Interviewer: The target is a STAS/SEC14 domain-containing protein from Flammeovirga: MKFNQIYKSDFQEIGYNESYQIIKSTWNTPINLSEKIYRQELNQYFDILKQTTPKNVLVDAVKAYYQILPETQEWMQKRSFEIHKEVNLKKMAWLVSSDLFSQMTFDQAIENLNEVVEFQLKYFDDLDDAQNWLK

The starting minibinder has 72 residues: MSEEERRERLLNLALQFAMNVALILAYLSEEQREEIYDSIEEDFEERFGEEVGELVTEEARENVERLMKLLQ

Co-folded model of the target and the binder:
């Protein structure tokens, strides 16, 4: 599956597959990234979601090491809810490292959640599995 | 990666999960949310122990309450 790059910085790359209506956001953030820069990158992500109105999102968080501060968490959560609702987002896949994935299975909670709402969330440790789920 | 770094990354991922899940839980009834909170707590407790299960579940609840307040 190919994504046409529409944004790139030192900390995030965003691509779009128009045929499947998937935004792929790839994060590469050090643990000591400044909150100001992190908010700037999140705003780029949110702006792109508004501009492209994708059906689905793939977040590649394998190298997302930044630890979100409480005040950033609050801001991010409000913006995420507003934007995901505005664009009517249907699926969100999170790609995480295999090591972390094997330690954190969410299968039962996610399955129960996905049965009661249209918006679906799922975690993966394999890129192809994530992409196939989002097709 | 050191064991401490790995533990911190696992906790950060669990808290991010709680935030992502809250975006969906805000659309549910309180009764439906309570069923999901129980599932979250059981899943995390089985893997990481009672303390982590309680922490992630309480974080999910707080995120939903915060989000509902912010959207009023």
């Amino acid at each position: 599956m190919k994504f046409n790059q529409i944004y790139k910085s030192d900390f995030q790359e965003i691509g779009y597959n128009e045929s499947y209506q998937i935004i792929k956001s790839t994060w590469n953030t050090p643990i000591n990234l400044s909150e100001k820069i992190y908010r700037q990158e999140l705003n780029q992500y949110f702006d792109i979601l508004k501009q492209t109105t994708p059906k689905n999102v793939l977040v590649d968080a394998v190298k997302a090491y930044y630890q979100i501060l409480p005040e950033t968490q609050e801001w991010m959560q409000k913006r995420s809810f507003e934007i995901h609702k505005e664009v009517n987002l249907k699926k969100m896949a999170w790609l995480v490292s295999s090591d972390l994935f094997s330690q954190m299975t969410f299968d039962q909670a996610i399955e129960n959640l996905n049965e009661v709402v249209e918006f679906q969330l799922k975690y993966f440790d394999d890129l192809d599995d994530a992409q196939n789920w989002l097709k | 990666m050191s064991e401490e770094e790995r533990r911190e990354r696992l906790l950060n991922l669990a808290l991010q999960f709680a935030m992502n899940v809250a975006l969906i839980l805000a659309y549910l009834s309180e009764e439906q949310r309570e069923e999901i909170y129980d599932s979250i707590e059981e899943d995390f407790e089985e893997r990481f122990g009672e303390e982590v299960g309680e922490l992630v579940t309480e974080e999910a609840r707080e995120n939903v309450e915060r989000l509902m307040k912010l959207l009023q």

Where do they meet?

Designer: The binder's first helix lies across a largely hydrophobic target surface including Phe81, Trp94, Phe106 and Leu113, and its other two helices touch the flanks. Structures and binding effects here are calculated, not measured. Each mutant is compared with the reference, the best design so far. Edited residues are the binder's, and those they touch are the target's.

Interviewer: Start with leucine in place of Ile24, asparagine in place of Asp43 and serine in place of Arg66.

Designer: Ile24 touches Leu113, Val117 and Phe119, Asp43 hydrogen-bonds to Ala109's backbone, and Arg66 meets Glu74. The mutant comes out ahead in the prediction, becoming the reference. Leu24 trades Val117 for Gln120 and Leu121, Asn43 rests on Gln108 and Ala109, and Ser66 grazes Glu74. Leucine may fit better, but no edit is isolated.

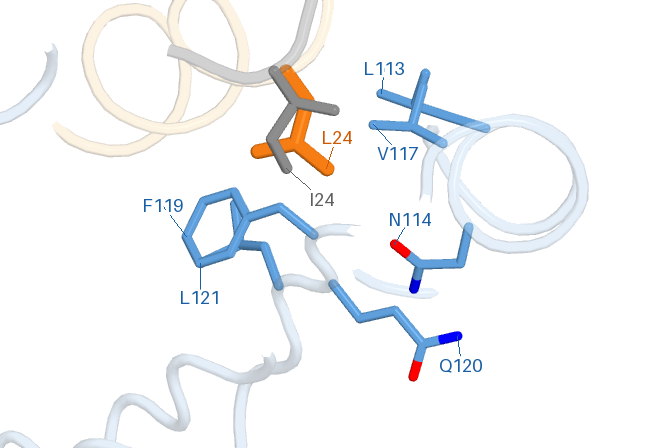
Leucine (orange) in place of Ile24 (gray), with target residues including Leu113, Phe119 and Leu121 in blue. The close-ups each come from a single predicted structure, whose polar contacts are dashed; the description keeps to bonds found in a majority of the models.

Interviewer: What about glutamine in place of both Leu24 and Asn43, and asparagine in place of Phe48?

Designer: Leu24 and Asn43 sit as described, and Phe48 lies against Gln103 and Met104. Computed binding goes up sharply, and all three edits stay. Gln24 hydrogen-bonds to Asn114 and Phe119's backbone, Asn48 bonds to Gln103's backbone, and Gln43 keeps its predecessor's contacts. The amides probably satisfy polar groups that hydrocarbon side chains cannot.

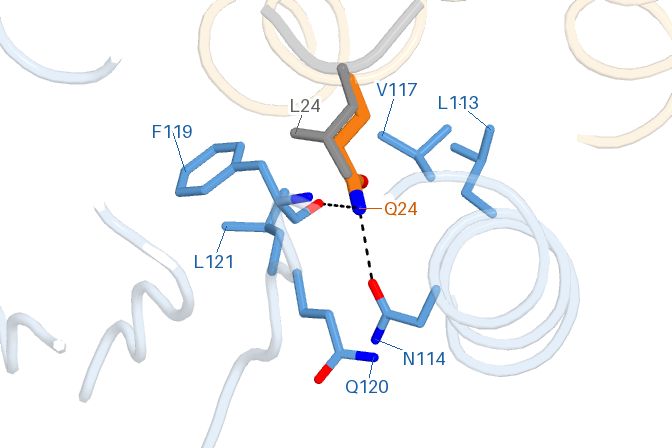
Glutamine in place of Leu24, near Asn114 and Phe119.

Interviewer: Alanine in place of Leu28, with phenylalanine in place of Ile36?

Designer: Leu28, in a loop, touches Val117, while Ile36 touches Leu113. The predicted effect is negative. Phe36 adds Ala109, but Ala28 hardly reaches Val117, perhaps leaving it uncovered.

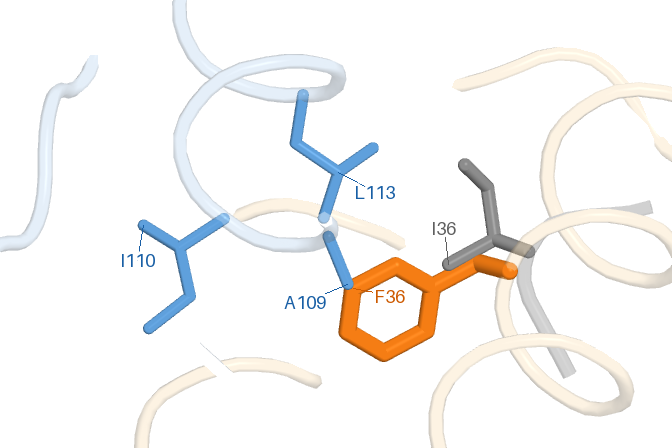
Phenylalanine in place of Ile36, near Ala109 and Leu113.

Interviewer: Leucine in place of Gln16, and tyrosine in place of Leu71?

Designer: Gln16 rests on Trp94, Leu71 on Phe81. The calculation disfavors this pair. Leu16 adds Ile68 and Tyr71 keeps Phe81, but the binder's Asn63 loses its hydrogen bond to Gln73, a possible cost.

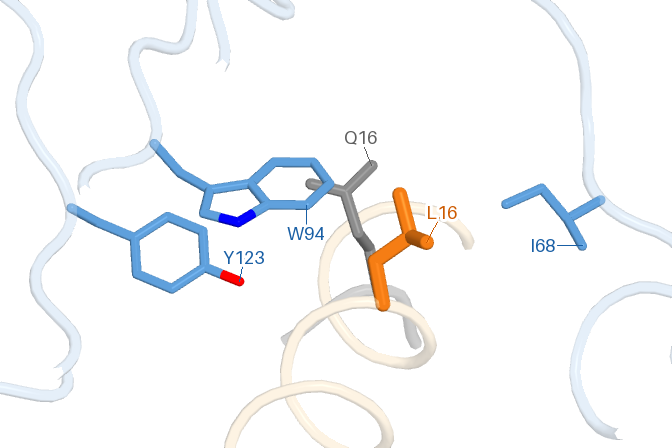
Leucine in place of Gln16, near Ile68 and Trp94.

Interviewer: Take tryptophan in place of Phe17, phenylalanine in place of Leu28 and glutamine in place of Glu59.

Designer: Phe17 sits against Phe106, Ile110 and Tyr123, Leu28 covers Val117, and Glu59 hydrogen-bonds to Gln73. This mutant is predicted to bind much more weakly. Trp17 finds no new partners, Phe28 adds Leu113 and Val116, and Gln59 loses the bond. The bulkier rings may unseat the first helix, which sheds contacts nearby.

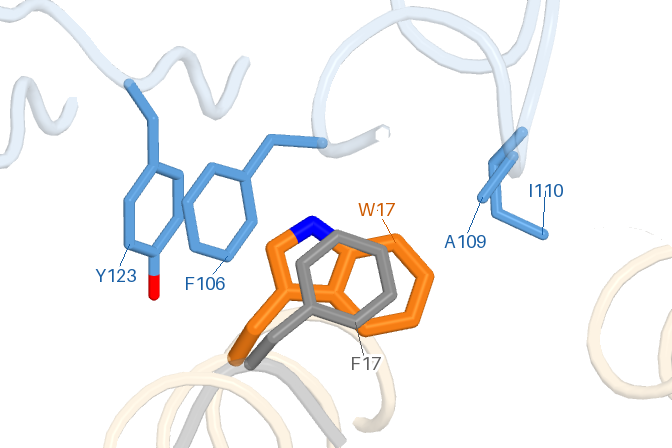
Tryptophan in place of Phe17, near Phe106, Ile110 and Tyr123.

Interviewer: And tyrosine in place of both Arg9 and Leu23, with threonine in place of Leu13?

Designer: Arg9 bonds to Val62's backbone and touches Tyr65 and Leu100. Leu13 meets Leu100 and Met104, and Leu23 meets Ser80 and Phe81. The mutant falls far behind in the prediction. It has no reliable placement, so contacts cannot explain why.

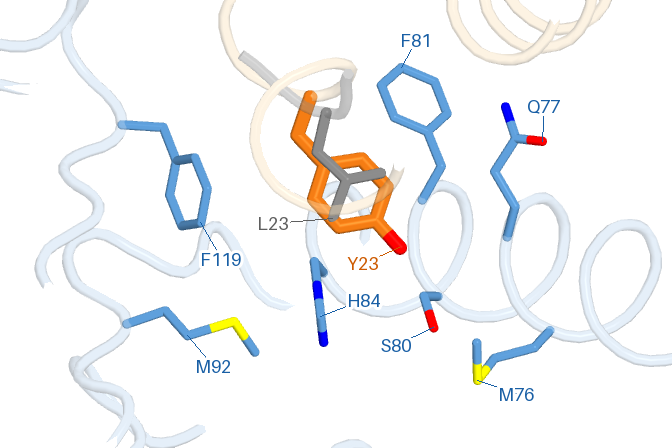
Tyrosine in place of Leu23, near Ser80 and Phe81.

Interviewer: Tyrosine in place of Phe44, plus phenylalanine in place of Leu67?

Designer: Phe44 touches Met104, and Leu67 touches Gln77 and Phe81. Computed binding drops steeply. The pose is again uncertain, so crowding by the larger side chains is only a guess.

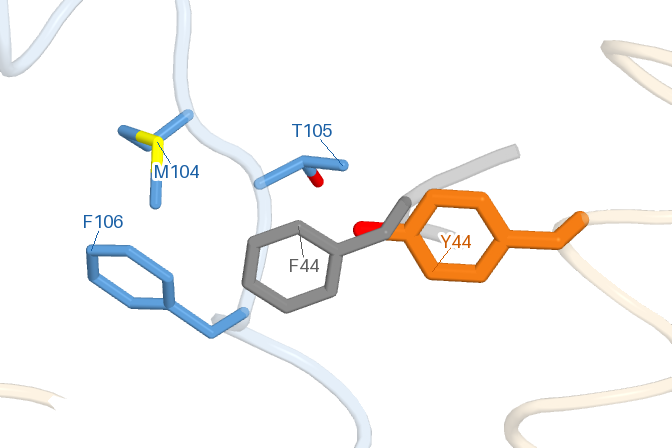
Tyrosine in place of Phe44, laid onto the reference's pose near Met104 and Phe106.

Interviewer: How about serine in place of Leu28 and aspartate in place of Asn63?

Designer: Leu28 covers Val117, while Asn63 bonds to Gln73 and leans on Gln77. The predicted effect is strongly negative. Asp63 shifts its bond to Gln77, and Ser28 nearly lets go of Val117. Lost hydrophobic cover or the added charge could be responsible.

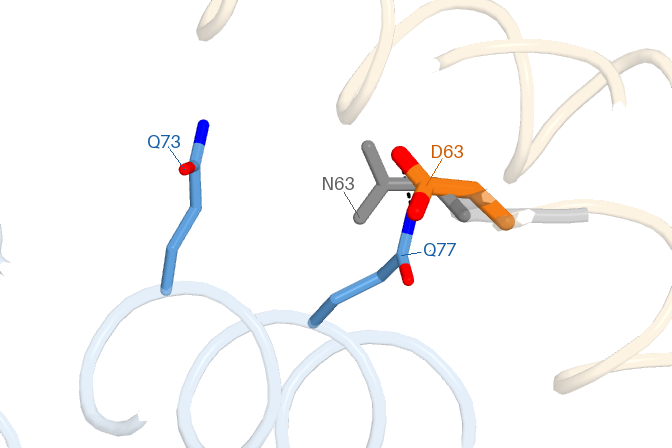
Aspartate in place of Asn63, near Gln73 and Gln77.

Interviewer: Isoleucine in place of Gln24, leucine in place of Gln43 and lysine in place of Arg47?

Designer: Gln24 makes its hydrogen bonds, Gln43 touches Gln108 and Ala109, and Arg47 touches Thr105. The calculation heavily disfavors them. Leu43 keeps its neighbors and Lys47 gains a bond to Ser102's backbone, but Ile24 cannot bond to Asn114 or Phe119, the likeliest cost.

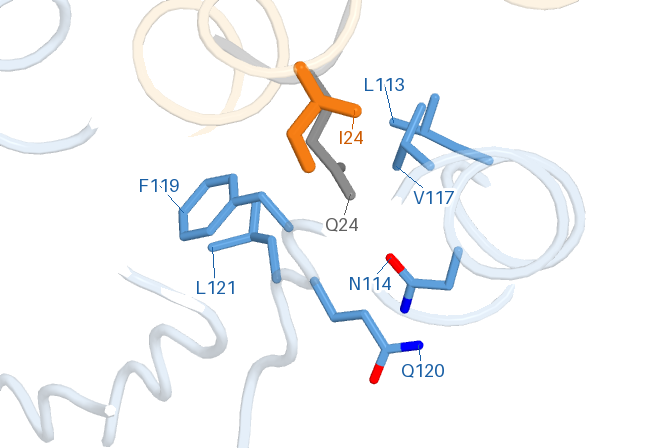
Isoleucine in place of Gln24, near Asn114 and Phe119.

Interviewer: Consider arginine in place of Gln16, leucine in place of Gln24 and phenylalanine in place of Gln43.

Designer: The glutamines contact Trp94, the Asn114 region, and Gln108 and Ala109, respectively. Predicted binding is far weaker. No trustworthy pose emerges to explain it, though leucine cannot make Gln24's bonds.

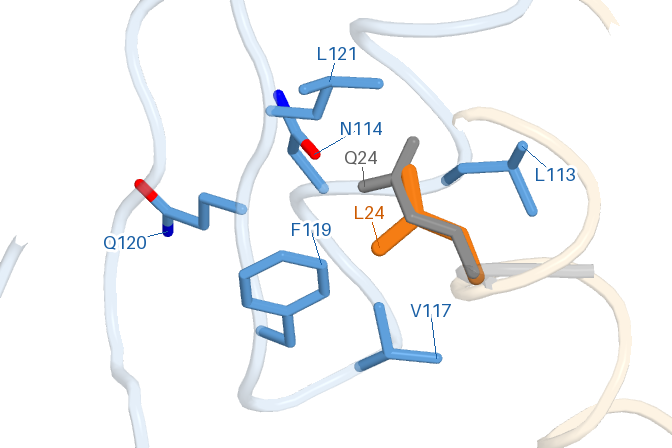
Leucine in place of Gln24, near Leu113, Asn114 and Phe119.

Interviewer: Phenylalanine in place of Arg9, with histidine in place of Asn48?

Designer: Arg9 spans Val62, Tyr65 and Leu100, and Asn48 bonds to Gln103's backbone. This one comes out well behind in the prediction. His48 preserves that bond, but Phe9 retains only Leu100, and the binder's Arg6 loses a salt bridge to Asp99. That end of the helix seems to loosen.

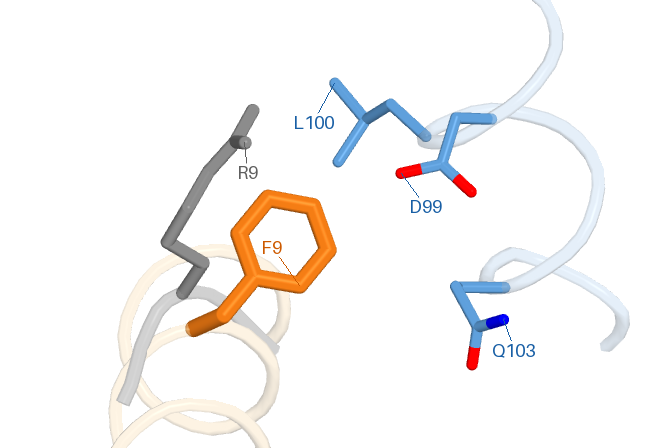
Phenylalanine in place of Arg9, near Asp99 and Leu100, with the old binder laid onto the new pose.

Interviewer: Lysine in place of Arg9, and glycine in place of Glu59?

Designer: Arg9 has those same partners, and Glu59 bonds to Gln73. Computed binding is essentially unchanged, so the reference stands. Lys9 keeps Tyr65 and Leu100 without the Val62 bond, and Gly59 makes no lasting contact. Neither hydrogen bond appears essential.

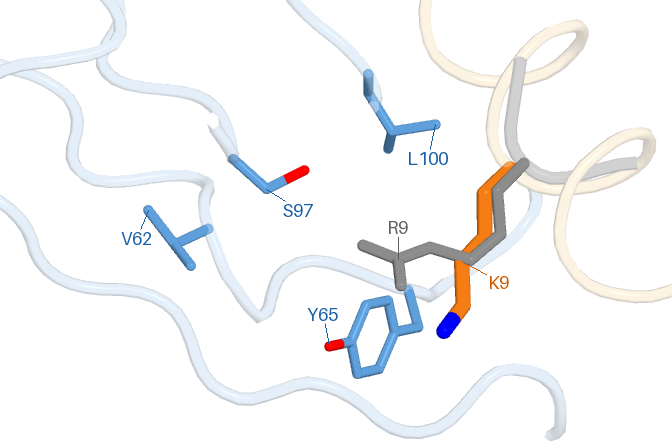
Lysine in place of Arg9, near Val62, Tyr65 and Leu100.

Interviewer: Methionine in place of Arg9, and phenylalanine in place of Leu13?

Designer: Both original residues touch Leu100, with Arg9 also reaching Val62 and Tyr65, and Leu13 reaching Met104. Computed binding goes down. Phe13 adds Val96, Phe106 and Tyr123, but Met9 keeps only Tyr65, and the binder's Leu10 and Gln16 lose contacts. The ring may gain at its neighbors' expense.

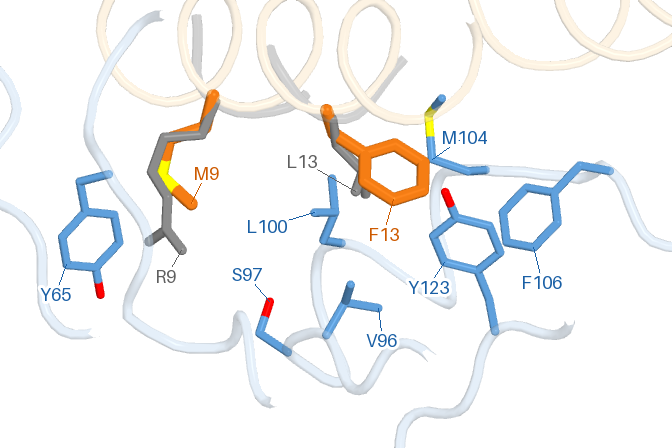
Phenylalanine in place of Leu13 and methionine in place of Arg9, near Tyr65, Leu100 and Phe106.

Interviewer: Alanine in place of Gln16, isoleucine in place of Met19 and leucine in place of Arg47?

Designer: Gln16 touches Trp94 and Arg47 touches Thr105. Met19 meets Ile68, Gln73 and Met76, and its backbone bonds to Gln77. The predicted effect is large and negative. Ala16 and Leu47 keep those partners, while Ile19 loses Ile68 and the bond. These modest changes don't clearly explain the drop.

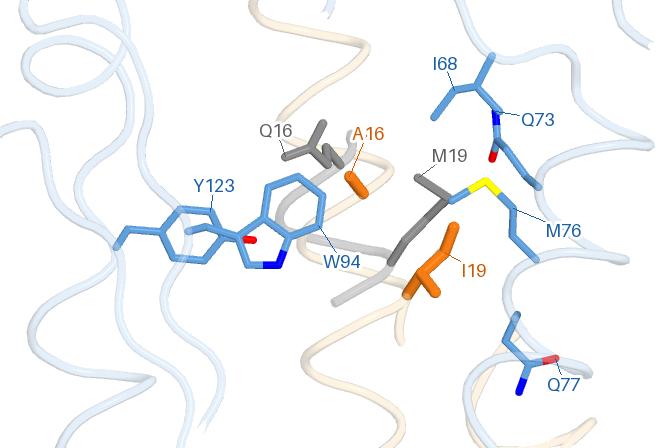
Isoleucine in place of Met19 and alanine in place of Gln16, near Ile68, Gln77 and Trp94.

Interviewer: Methionine in place of Gln16, with valine in place of Ala26?

Designer: Gln16 rests on Trp94, Ala26 on Phe81. The calculation favors this mutant, making it the reference. Met16 reaches Ile68, Met76 and Trp94, while Val26 only brushes Phe81. Flexible methionine plausibly fills this hydrophobic hollow, reaching Met76 where leucine does not.

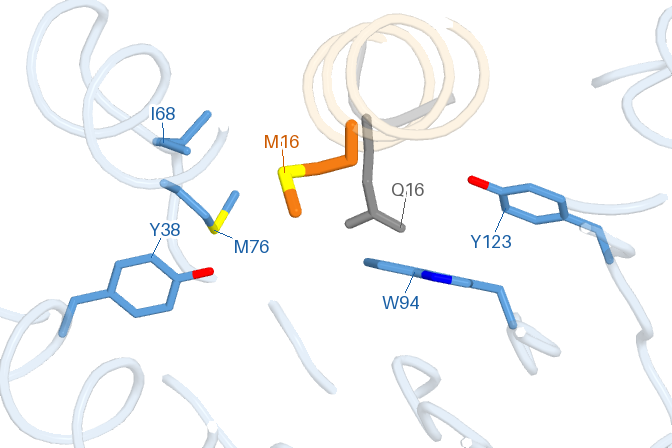
Methionine in place of Gln16, near Ile68, Met76 and Trp94.

Interviewer: Now isoleucine in place of Gln24, and phenylalanine in place of both Asn48 and Leu70?

Designer: Gln24 bonds to Asn114 and Phe119, Asn48 bonds to Gln103, and Leu70 touches Lys78 and Phe81. Much weaker binding is predicted. Ile24 keeps only the packing, Phe48 has no stable partner, and Phe70 swaps Phe81 for Glu82. Losing both polar anchors probably matters.

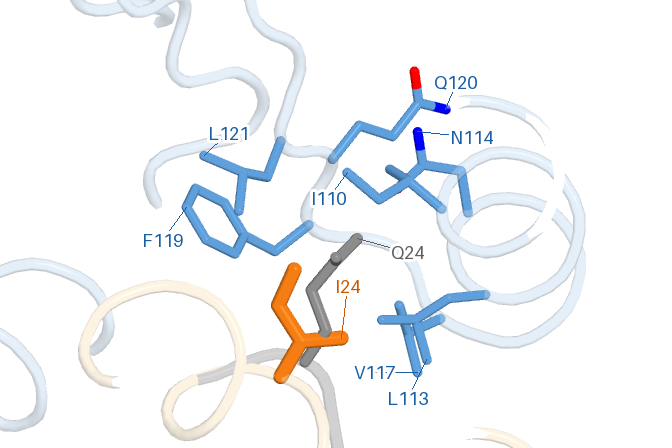
Isoleucine in place of Gln24, near Ile110, Asn114 and Phe119.

Interviewer: And isoleucine in place of Gln24 with just lysine in place of Arg47?

Designer: Gln24 is as before, while Arg47 now bonds to Ser102 and Gln103 and touches Thr105. The mutant comes out behind in the prediction. Lys47 merely touches Gln103, and Ile24 again packs without bonding, suggesting that packing alone is insufficient there.

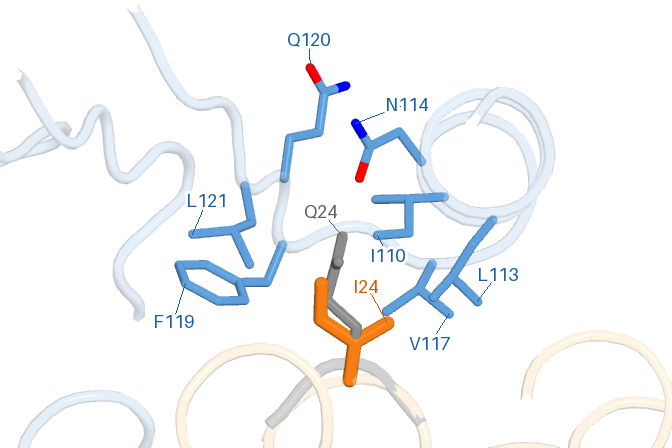
Isoleucine in place of Gln24, near Leu113, Asn114 and Val117.

Interviewer: Alanine in place of Leu13, and glycine in place of Met19?

Designer: Leu13 touches Val96, Leu100 and Phe106, and Met19 touches Met76 and Gln77. The pair is predicted to bind more tightly and is kept. Ala13 retains only Leu100 and Gly19 scarcely touches anything, yet farther along the helix, Leu23 gains the target's Ser80, Val26 gains Phe81, and Tyr27 gains Val117. Less bulk may let the helix settle.

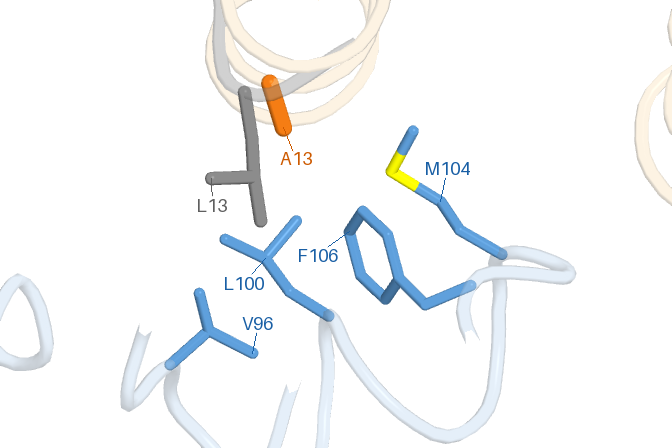
Alanine in place of Leu13, near Val96, Leu100 and Phe106.

Interviewer: Which design is best overall?

Designer: That one, far ahead of the start in the prediction, with a confidently modelled interface: MSEEERRERLLNAALMFAGNVALQLVYLSEEQREEIYDSIEEQFEERNGEEVGELVTEEARENVESLMKLLQ

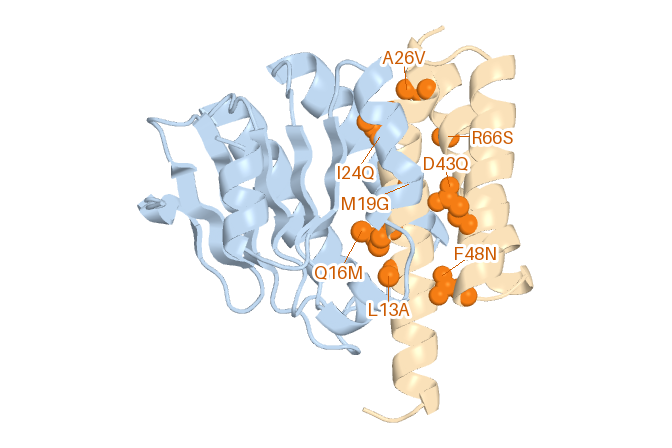
The final complex, with the target pale blue, the binder pale orange and side chains that differ from the start as orange spheres.

Interviewer: What does this target want from a binder?

Designer: The predictions favor a first helix with hydrophobic side chains: Met16 against the target's Trp94, Phe17 against Phe106, Leu23 against Phe81, and Leu28 over Val117. Phe44 and Leu67 pack on the flanks. They favor amides where hydrogen-bond partners wait: Gln24 for Asn114 and Phe119's backbone, Asn20 for Tyr123, and Asn48 for Gln103. Position 9 suits arginine or lysine, and 13 and 19 suit small residues, at least together.

The calculations argue against returning 24 to a hydrophobic residue, shrinking Leu28, or adding aromatic bulk, which appears only in disfavored mutants. Since edits always come in groups, each single-position preference remains an inference.